A binder for this site on a bacterial VOC family protein had to cover a surface made largely of β-strands, where aromatic and aliphatic side chains lie among histidines and proline-containing loops. The chemical problem was to bury the nonpolar groups without stranding polar ones away from water.

Target sequence: MGRPVVHFEIGCKDSRKTQEFYKQLFDWKVDAMGPAAMIAAEADGITGHITALGHEPHHYTIFYVGVDDVGAYLEKAKSLGGKMLVPPVEIPTGTFAWMQDPEGNTVGLWKAKK

The starting design was a 68-residue minibinder that met the target through two helices.

Starting sequence: GESFSELSEEEKKELSELFEEYLEEVEKKIVEAFIEEGVDEEEAEKKAHIYARAAVFAFVKLMEELLN

In silico complex, binder last:
Amino acid sequence: MGRPVVHFEIGCKDSRKTQEFYKQLFDWKVDAMGPAAMIAAEADGITGHITALGHEPHHYTIFYVGVDDVGAYLEKAKSLGGKMLVPPVEIPTGTFAWMQDPEGNTVGLWKAKK
Amino acid sequence: GESFSELSEEEKKELSELFEEYLEEVEKKIVEAFIEEGVDEEEAEKKAHIYARAAVFAFVKLMEELLN
């Protein structure tokens, strides 16, 4: 069964400028919450966030794929030529990781606790 | 529900401090995850710092739960 994209993330240098751009362009509902600007899901869409936290590269877009076993998908990704960037990390709401595909694109993995 | 912008300035400051503490906790969890993968402590700290942005995702998922 195909795994869904469940969340997206936009990295940038200037969070306020980036928020304003997307609010004006797509009428996104953006709520600034400390280190993140949280983006509400539109109708049939998915949630996302904007952040300026961290180091280079400052600008990026990545998506998160919902899975039932983050560790298993990391092992499968490695067998397909990808690699682990951030190993499975358990948090109160679930488990996440970051992987990289063979071309070097970063992709998040997410298992919601529910 | 209520949003962050509806809070007083003092409430916003207190929440911002809690946000920073949670991000630090998640970064420590990332260090620990690297160590469990066999990465030595010095390298694990470097990698966790490079990928500290992943902690923002954890924060977002916490806030989504608290606000919904």

Nothing was measured in the laboratory: structures and outcomes alike were computed. Each design was compared with the parent sequence, the best found up to that point, and replaced it only if it ranked higher. All mutations were in the binder.

## Design 1: F57M+E65Q

Variant F57M+E65Q was predicted to behave as a weaker binder. In the second helix, Met57 touched the same target residues as Phe57 (His7, His49, Tyr64, Phe96 and Trp110), and Gln65 stayed against target Thr93. A flexible thioether may have suited this aromatic pocket less well than a flat ring, although neither mutation was isolated.

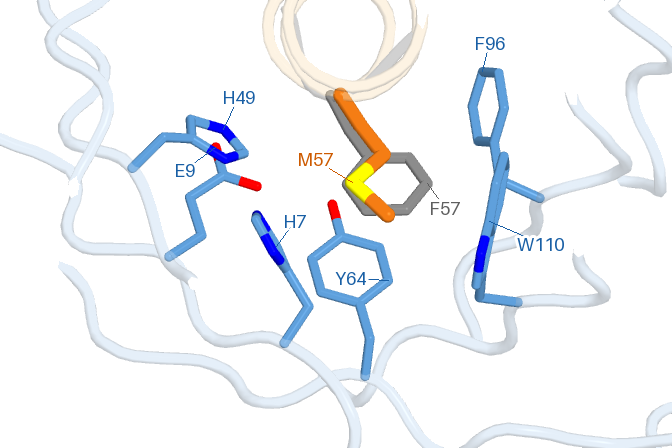
F57M, with the old side chain gray, the new one orange and target residues, including His7, Tyr64, Phe96 and Trp110, blue. These views use one predicted model apiece and draw its polar contacts as dashes; the text follows the consensus of the predictions, so the two can differ.

## Design 2: I30V+A54K

Under I30V+A54K, predicted affinity went down. Residue 30, in the first helix, shifted from target Val86 to Val89. Ala54 had rested on target Trp98, whereas Lys54 lay against Gly54 and His55 of a target loop, perhaps because a long, charged chain could not occupy the methyl group's place.

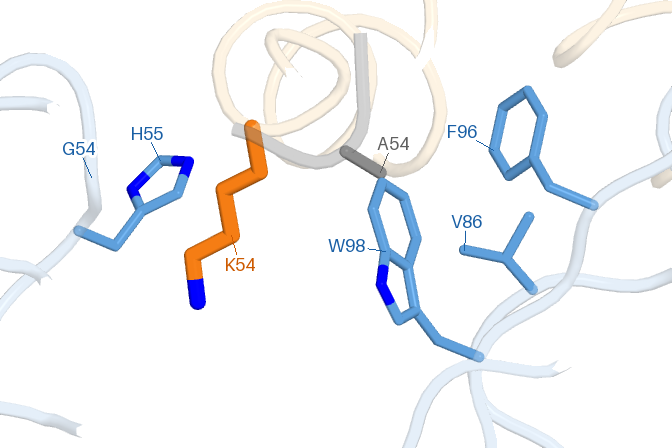
A54K with target Gly54, His55 and Trp98.

## Design 3: R53N+M63Y

The R53N+M63Y variant was expected to keep the affinity of the parent sequence, which was retained. Asn53 exchanged arginine's hydrogen bonds to the target backbone at His55 and Pro57 for bonds to Thr51 and the Leu53 and Gly54 backbone. Tyr63 kept target Met38, added Met33 and hydrogen-bonded to Asp31. Both positions apparently accepted alternatives, unless opposing effects cancelled.

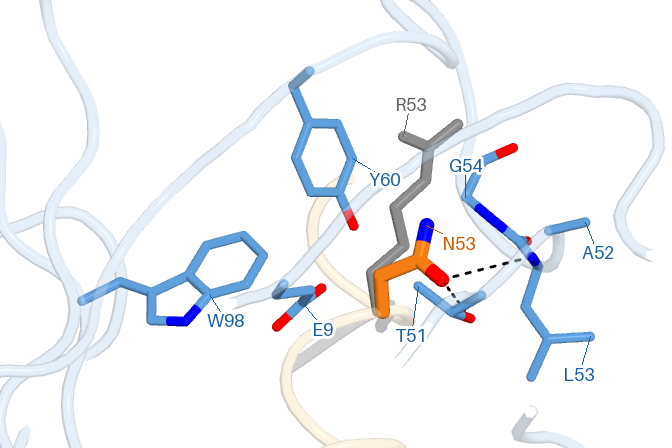
R53N with target Thr51, Leu53, Gly54 and Tyr60.

## Design 4: K29Y+A58Y

The K29Y+A58Y variant was dropped, with poorer predicted binding. Lys29 had grazed target Val89 and Glu90, while Tyr29 found no stable partner. Tyr58 met only target Ile91, as alanine had, and binder Val26 lost target Phe96. The bulky ring at 58 may have crowded its neighbors.

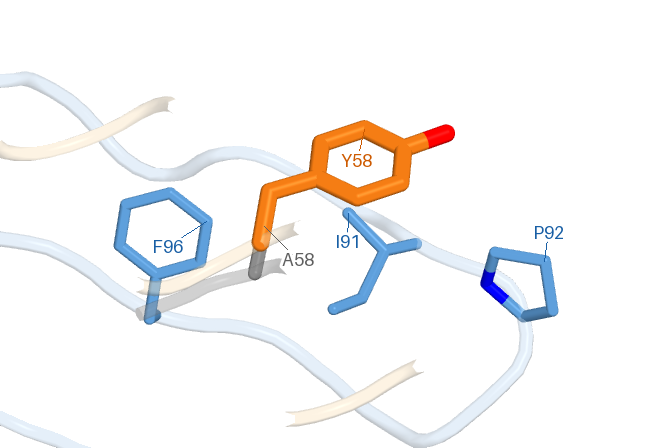
A58Y with target Ile91, Pro92 and Phe96.

## Design 5: K29L+M63L

With K29L+M63L, the complex was predicted to form about as readily, and the parent sequence stood. Leu29, like lysine, only brushed the target around Val89. Leu63 kept target Met38 and added Met33, suggesting that one medium-sized nonpolar chain could stand in for another here.

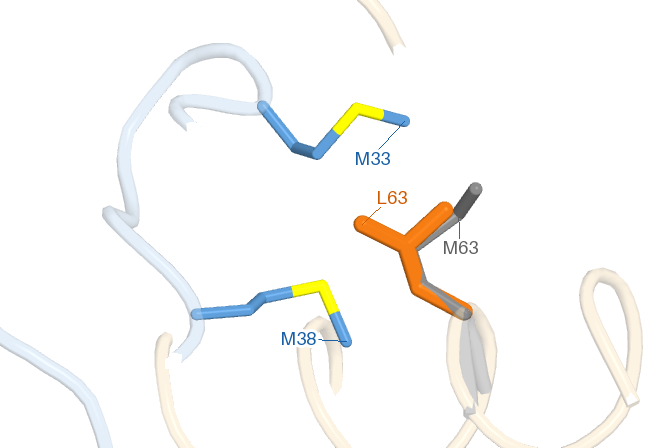
M63L with target Met33 and Met38.

## Design 6: E37M+A52R

Against the target, the E37M+A52R form performed better in the prediction and became the parent sequence. Met37, late in the first helix, lay on target Met84 and Pro87 as glutamate had, but without bringing a charge to these nonpolar residues. Arg52 reached target His55, where alanine had made no lasting contact. Either change could have outweighed the lost hydrogen bond from binder Glu64 to target Thr47.

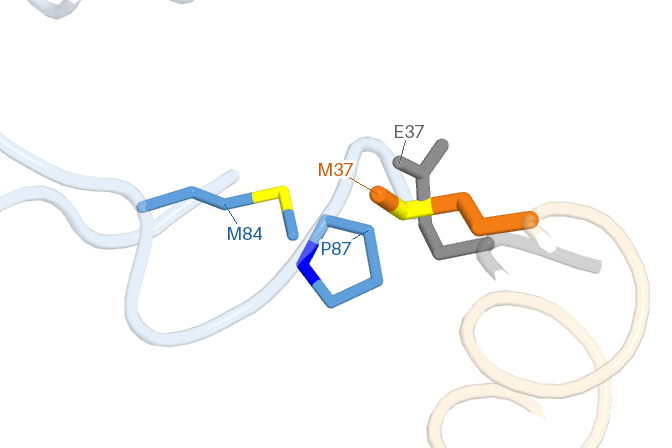
E37M with target Met84 and Pro87.

## Design 7: Y51F+F57L

Variant Y51F+F57L behaved as a compromised binder in the model. Phe51 preserved tyrosine's contacts with target Leu85, Val86 and Trp98, and Leu57 kept phenylalanine's partners, although binder Ala58 lost target Phe96. The largely unchanged contacts left it unclear whether the missing hydroxyl or the missing ring mattered.

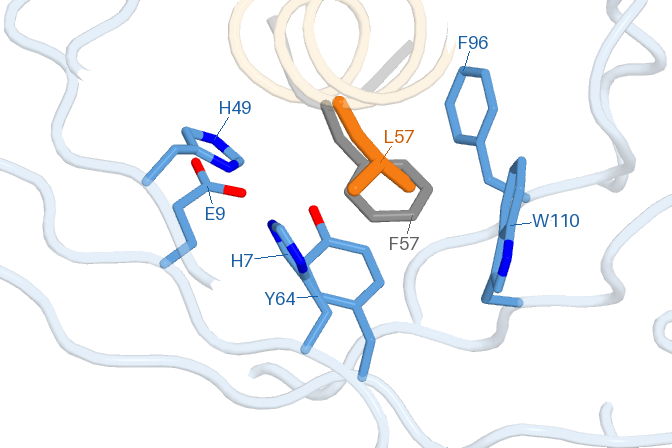
F57L with target His7, His49, Tyr64, Phe96 and Trp110.

## Design 8: Y51L+R53H

Under Y51L+R53H, computed affinity fell sharply. Leu51 held target Val86 and Trp98 but no longer reached Leu85. His53 kept arginine's hydrogen bond to the target Pro57 backbone and added others to Tyr60 and the His55 and Glu56 backbone. These bonds did not rescue the design, which may have suffered from losing the broad ring at 51.

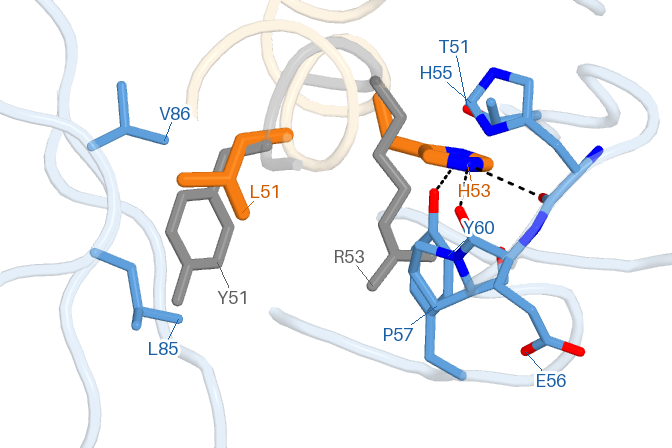
R53H and Y51L with target His55, Pro57, Tyr60, Leu85 and Val86.

## Design 9: R52Q+F57L

The R52Q+F57L variant was expected to lose affinity. Gln52 touched target Gly54 instead of His55. Leu57 again stayed in the aromatic pocket, and binder Ala58 again lost target Phe96. Two poorer designs sharing F57L pointed toward the leucine, without clearing the accompanying mutations.

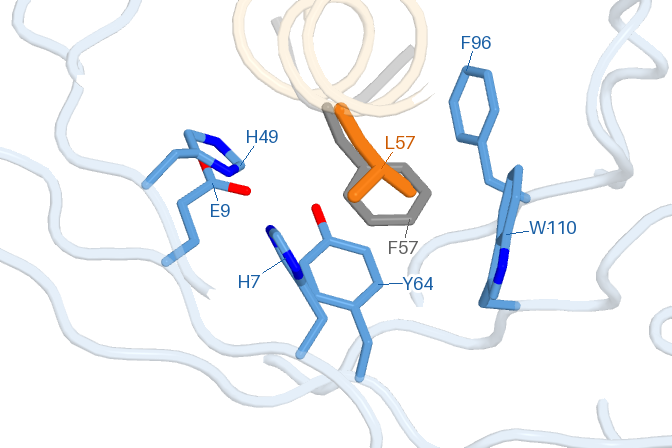
F57L with target His7, Tyr64, Phe96 and Trp110.

## Design 10: Y22K+Y51M

The Y22K+Y51M variant was discarded, with far weaker predicted binding. Lys22, in the first helix, gave up tyrosine's marginal contact with target Ile91 and Pro92. Met51 retained only target Val86, losing Leu85 and Trp98. Together with Y51L, this suggested that a nonpolar chain without a ring covered the patch inadequately.

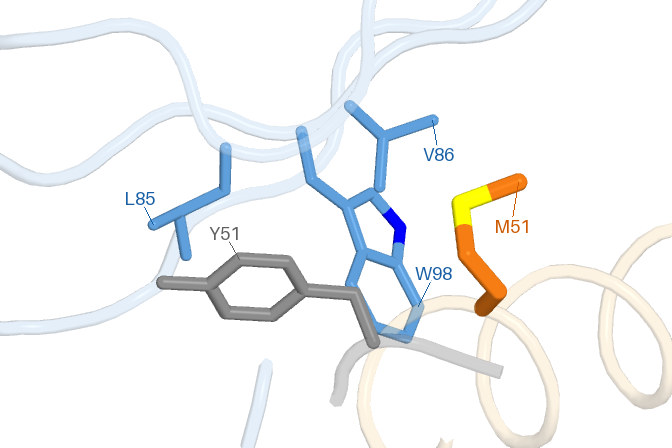
Y51M with target Leu85, Val86 and Trp98.

## Design 11: I30P+F57D

With I30P+F57D, the complex was predicted to form far less readily. The model could not place the binder reliably, so no new contacts could be assigned. Proline, replacing the isoleucine against target Val86, might have disrupted the first helix. Aspartate would have put a charge into the aromatic pocket, close to target Glu9.

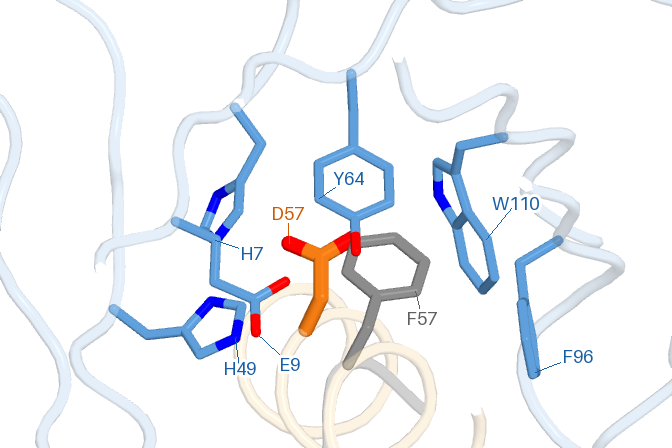
F57D with target His7, Glu9, Tyr64, Phe96 and Trp110.

## Design 12: R53Y+A54L

The R53Y+A54L form performed worse than the parent sequence in the prediction. Tyr53 lost arginine's contact with target Tyr60 and its bond to the Pro57 backbone. Leu54 extended beyond target Trp98 to Tyr64, Val86 and Phe96, but binder Leu23, Ile30 and Phe59 lost target Pro35, Val86 and Ala36, respectively. The added bulk may have displaced the helices.

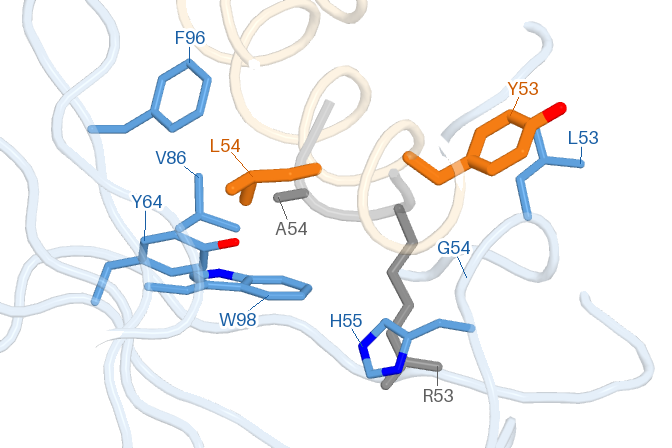
R53Y and A54L with target Leu53, Tyr64, Val86, Phe96 and Trp98.

## Design 13: S3M+F34W

Variant S3M+F34W was predicted to be an improved binder and was carried forward as the parent sequence. Neither serine nor methionine at position 3, in the N-terminal loop, engaged the target consistently. Phe34, in the first helix, had lain on target Pro87, and the larger indole of Trp34 also covered Met84. This made F34W the likelier contributor, though it was not tested alone.

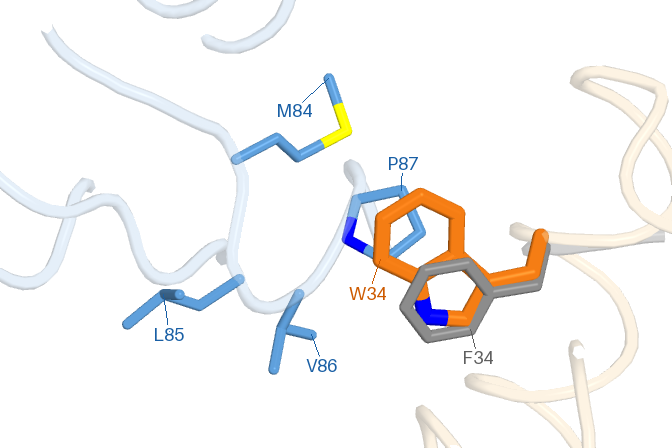
F34W with target Met84, Leu85, Val86 and Pro87.

## Design 14: W34Y+K61M

Under W34Y+K61M, modelled affinity declined. Tyr34 kept target Pro87 and hydrogen-bonded to the Leu85 backbone, but gave up Met84. Met61 touched target His7 and Trp110 as lysine had, though without a positive charge that could have interacted favorably with the tryptophan ring.

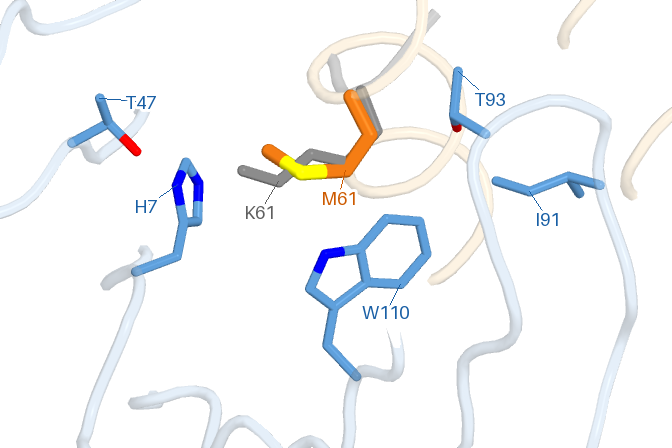
K61M with target His7 and Trp110.

## Design 15: E20V+W34Y

The E20V+W34Y variant was predicted to lose affinity. Position 20, in the first helix, had no persistent target contact as glutamate or valine. Tyr34 again traded target Met84 for the Leu85 backbone bond. The repeated result suggested that nonpolar coverage was worth more here than that hydrogen bond.

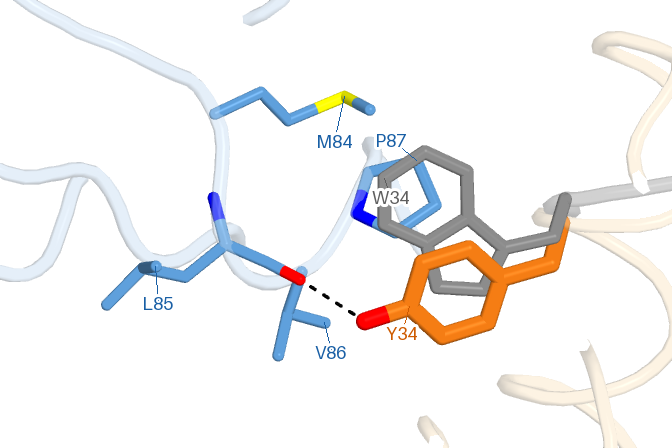
W34Y with target Met84, Leu85 and Pro87.

## Design 16: F57I+M63W

The F57I+M63W variant was set aside, with weaker computed binding. Ile57 kept target His7, Tyr64 and Phe96 but lost His49 and Trp110, and binder Val56 and Ala58 also lost contacts. Trp63 met target Met33 and Met38, as methionine had. Incomplete filling of the aromatic pocket was a plausible cause.

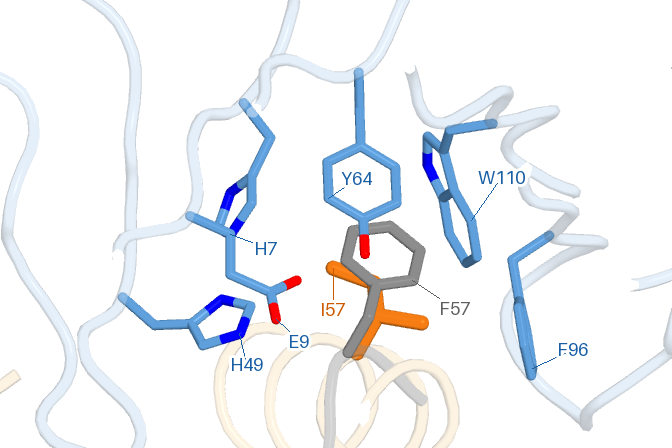
F57I with target His7, His49, Tyr64, Phe96 and Trp110.

## Requirements of the site

The best design was Design 13, which carried S3M+F34W+E37M+A52R relative to the start. It ranked above the starting design, and its interface was predicted with confidence.

Final sequence: GEMFSELSEEEKKELSELFEEYLEEVEKKIVEAWIEMGVDEEEAEKKAHIYRRAAVFAFVKLMEELLN

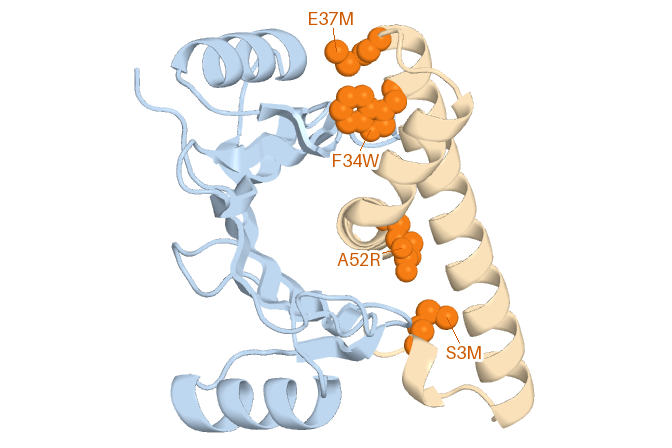
The final complex, with the target pale blue, the binder pale orange and side chains that differ from the start as orange spheres.

Because mutations came in pairs, preferences at single positions remained inferences. The predictions favored two aromatic anchors on the binder's second helix: Phe57 among target His7, His49, Tyr64, Phe96 and Trp110, and Tyr51 across target Leu85, Val86 and Trp98. Every design that replaced either ranked lower. They also favored the large ring of Trp34 and the uncharged Met37 over target Met84 and Pro87, with the long Arg52 reaching target His55. Binder Phe19, Val56, Phe59 and Val60, never varied, provided nonpolar cover from target Met33 to Met38.

Binder position 63 appeared to accept methionine, leucine or tyrosine, and position 53 arginine or asparagine. The predictions argued against enlarging binder Ala54 or Ala58, putting proline in the first helix, placing a charge in the aromatic pocket, or giving up nonpolar coverage for extra hydrogen bonds.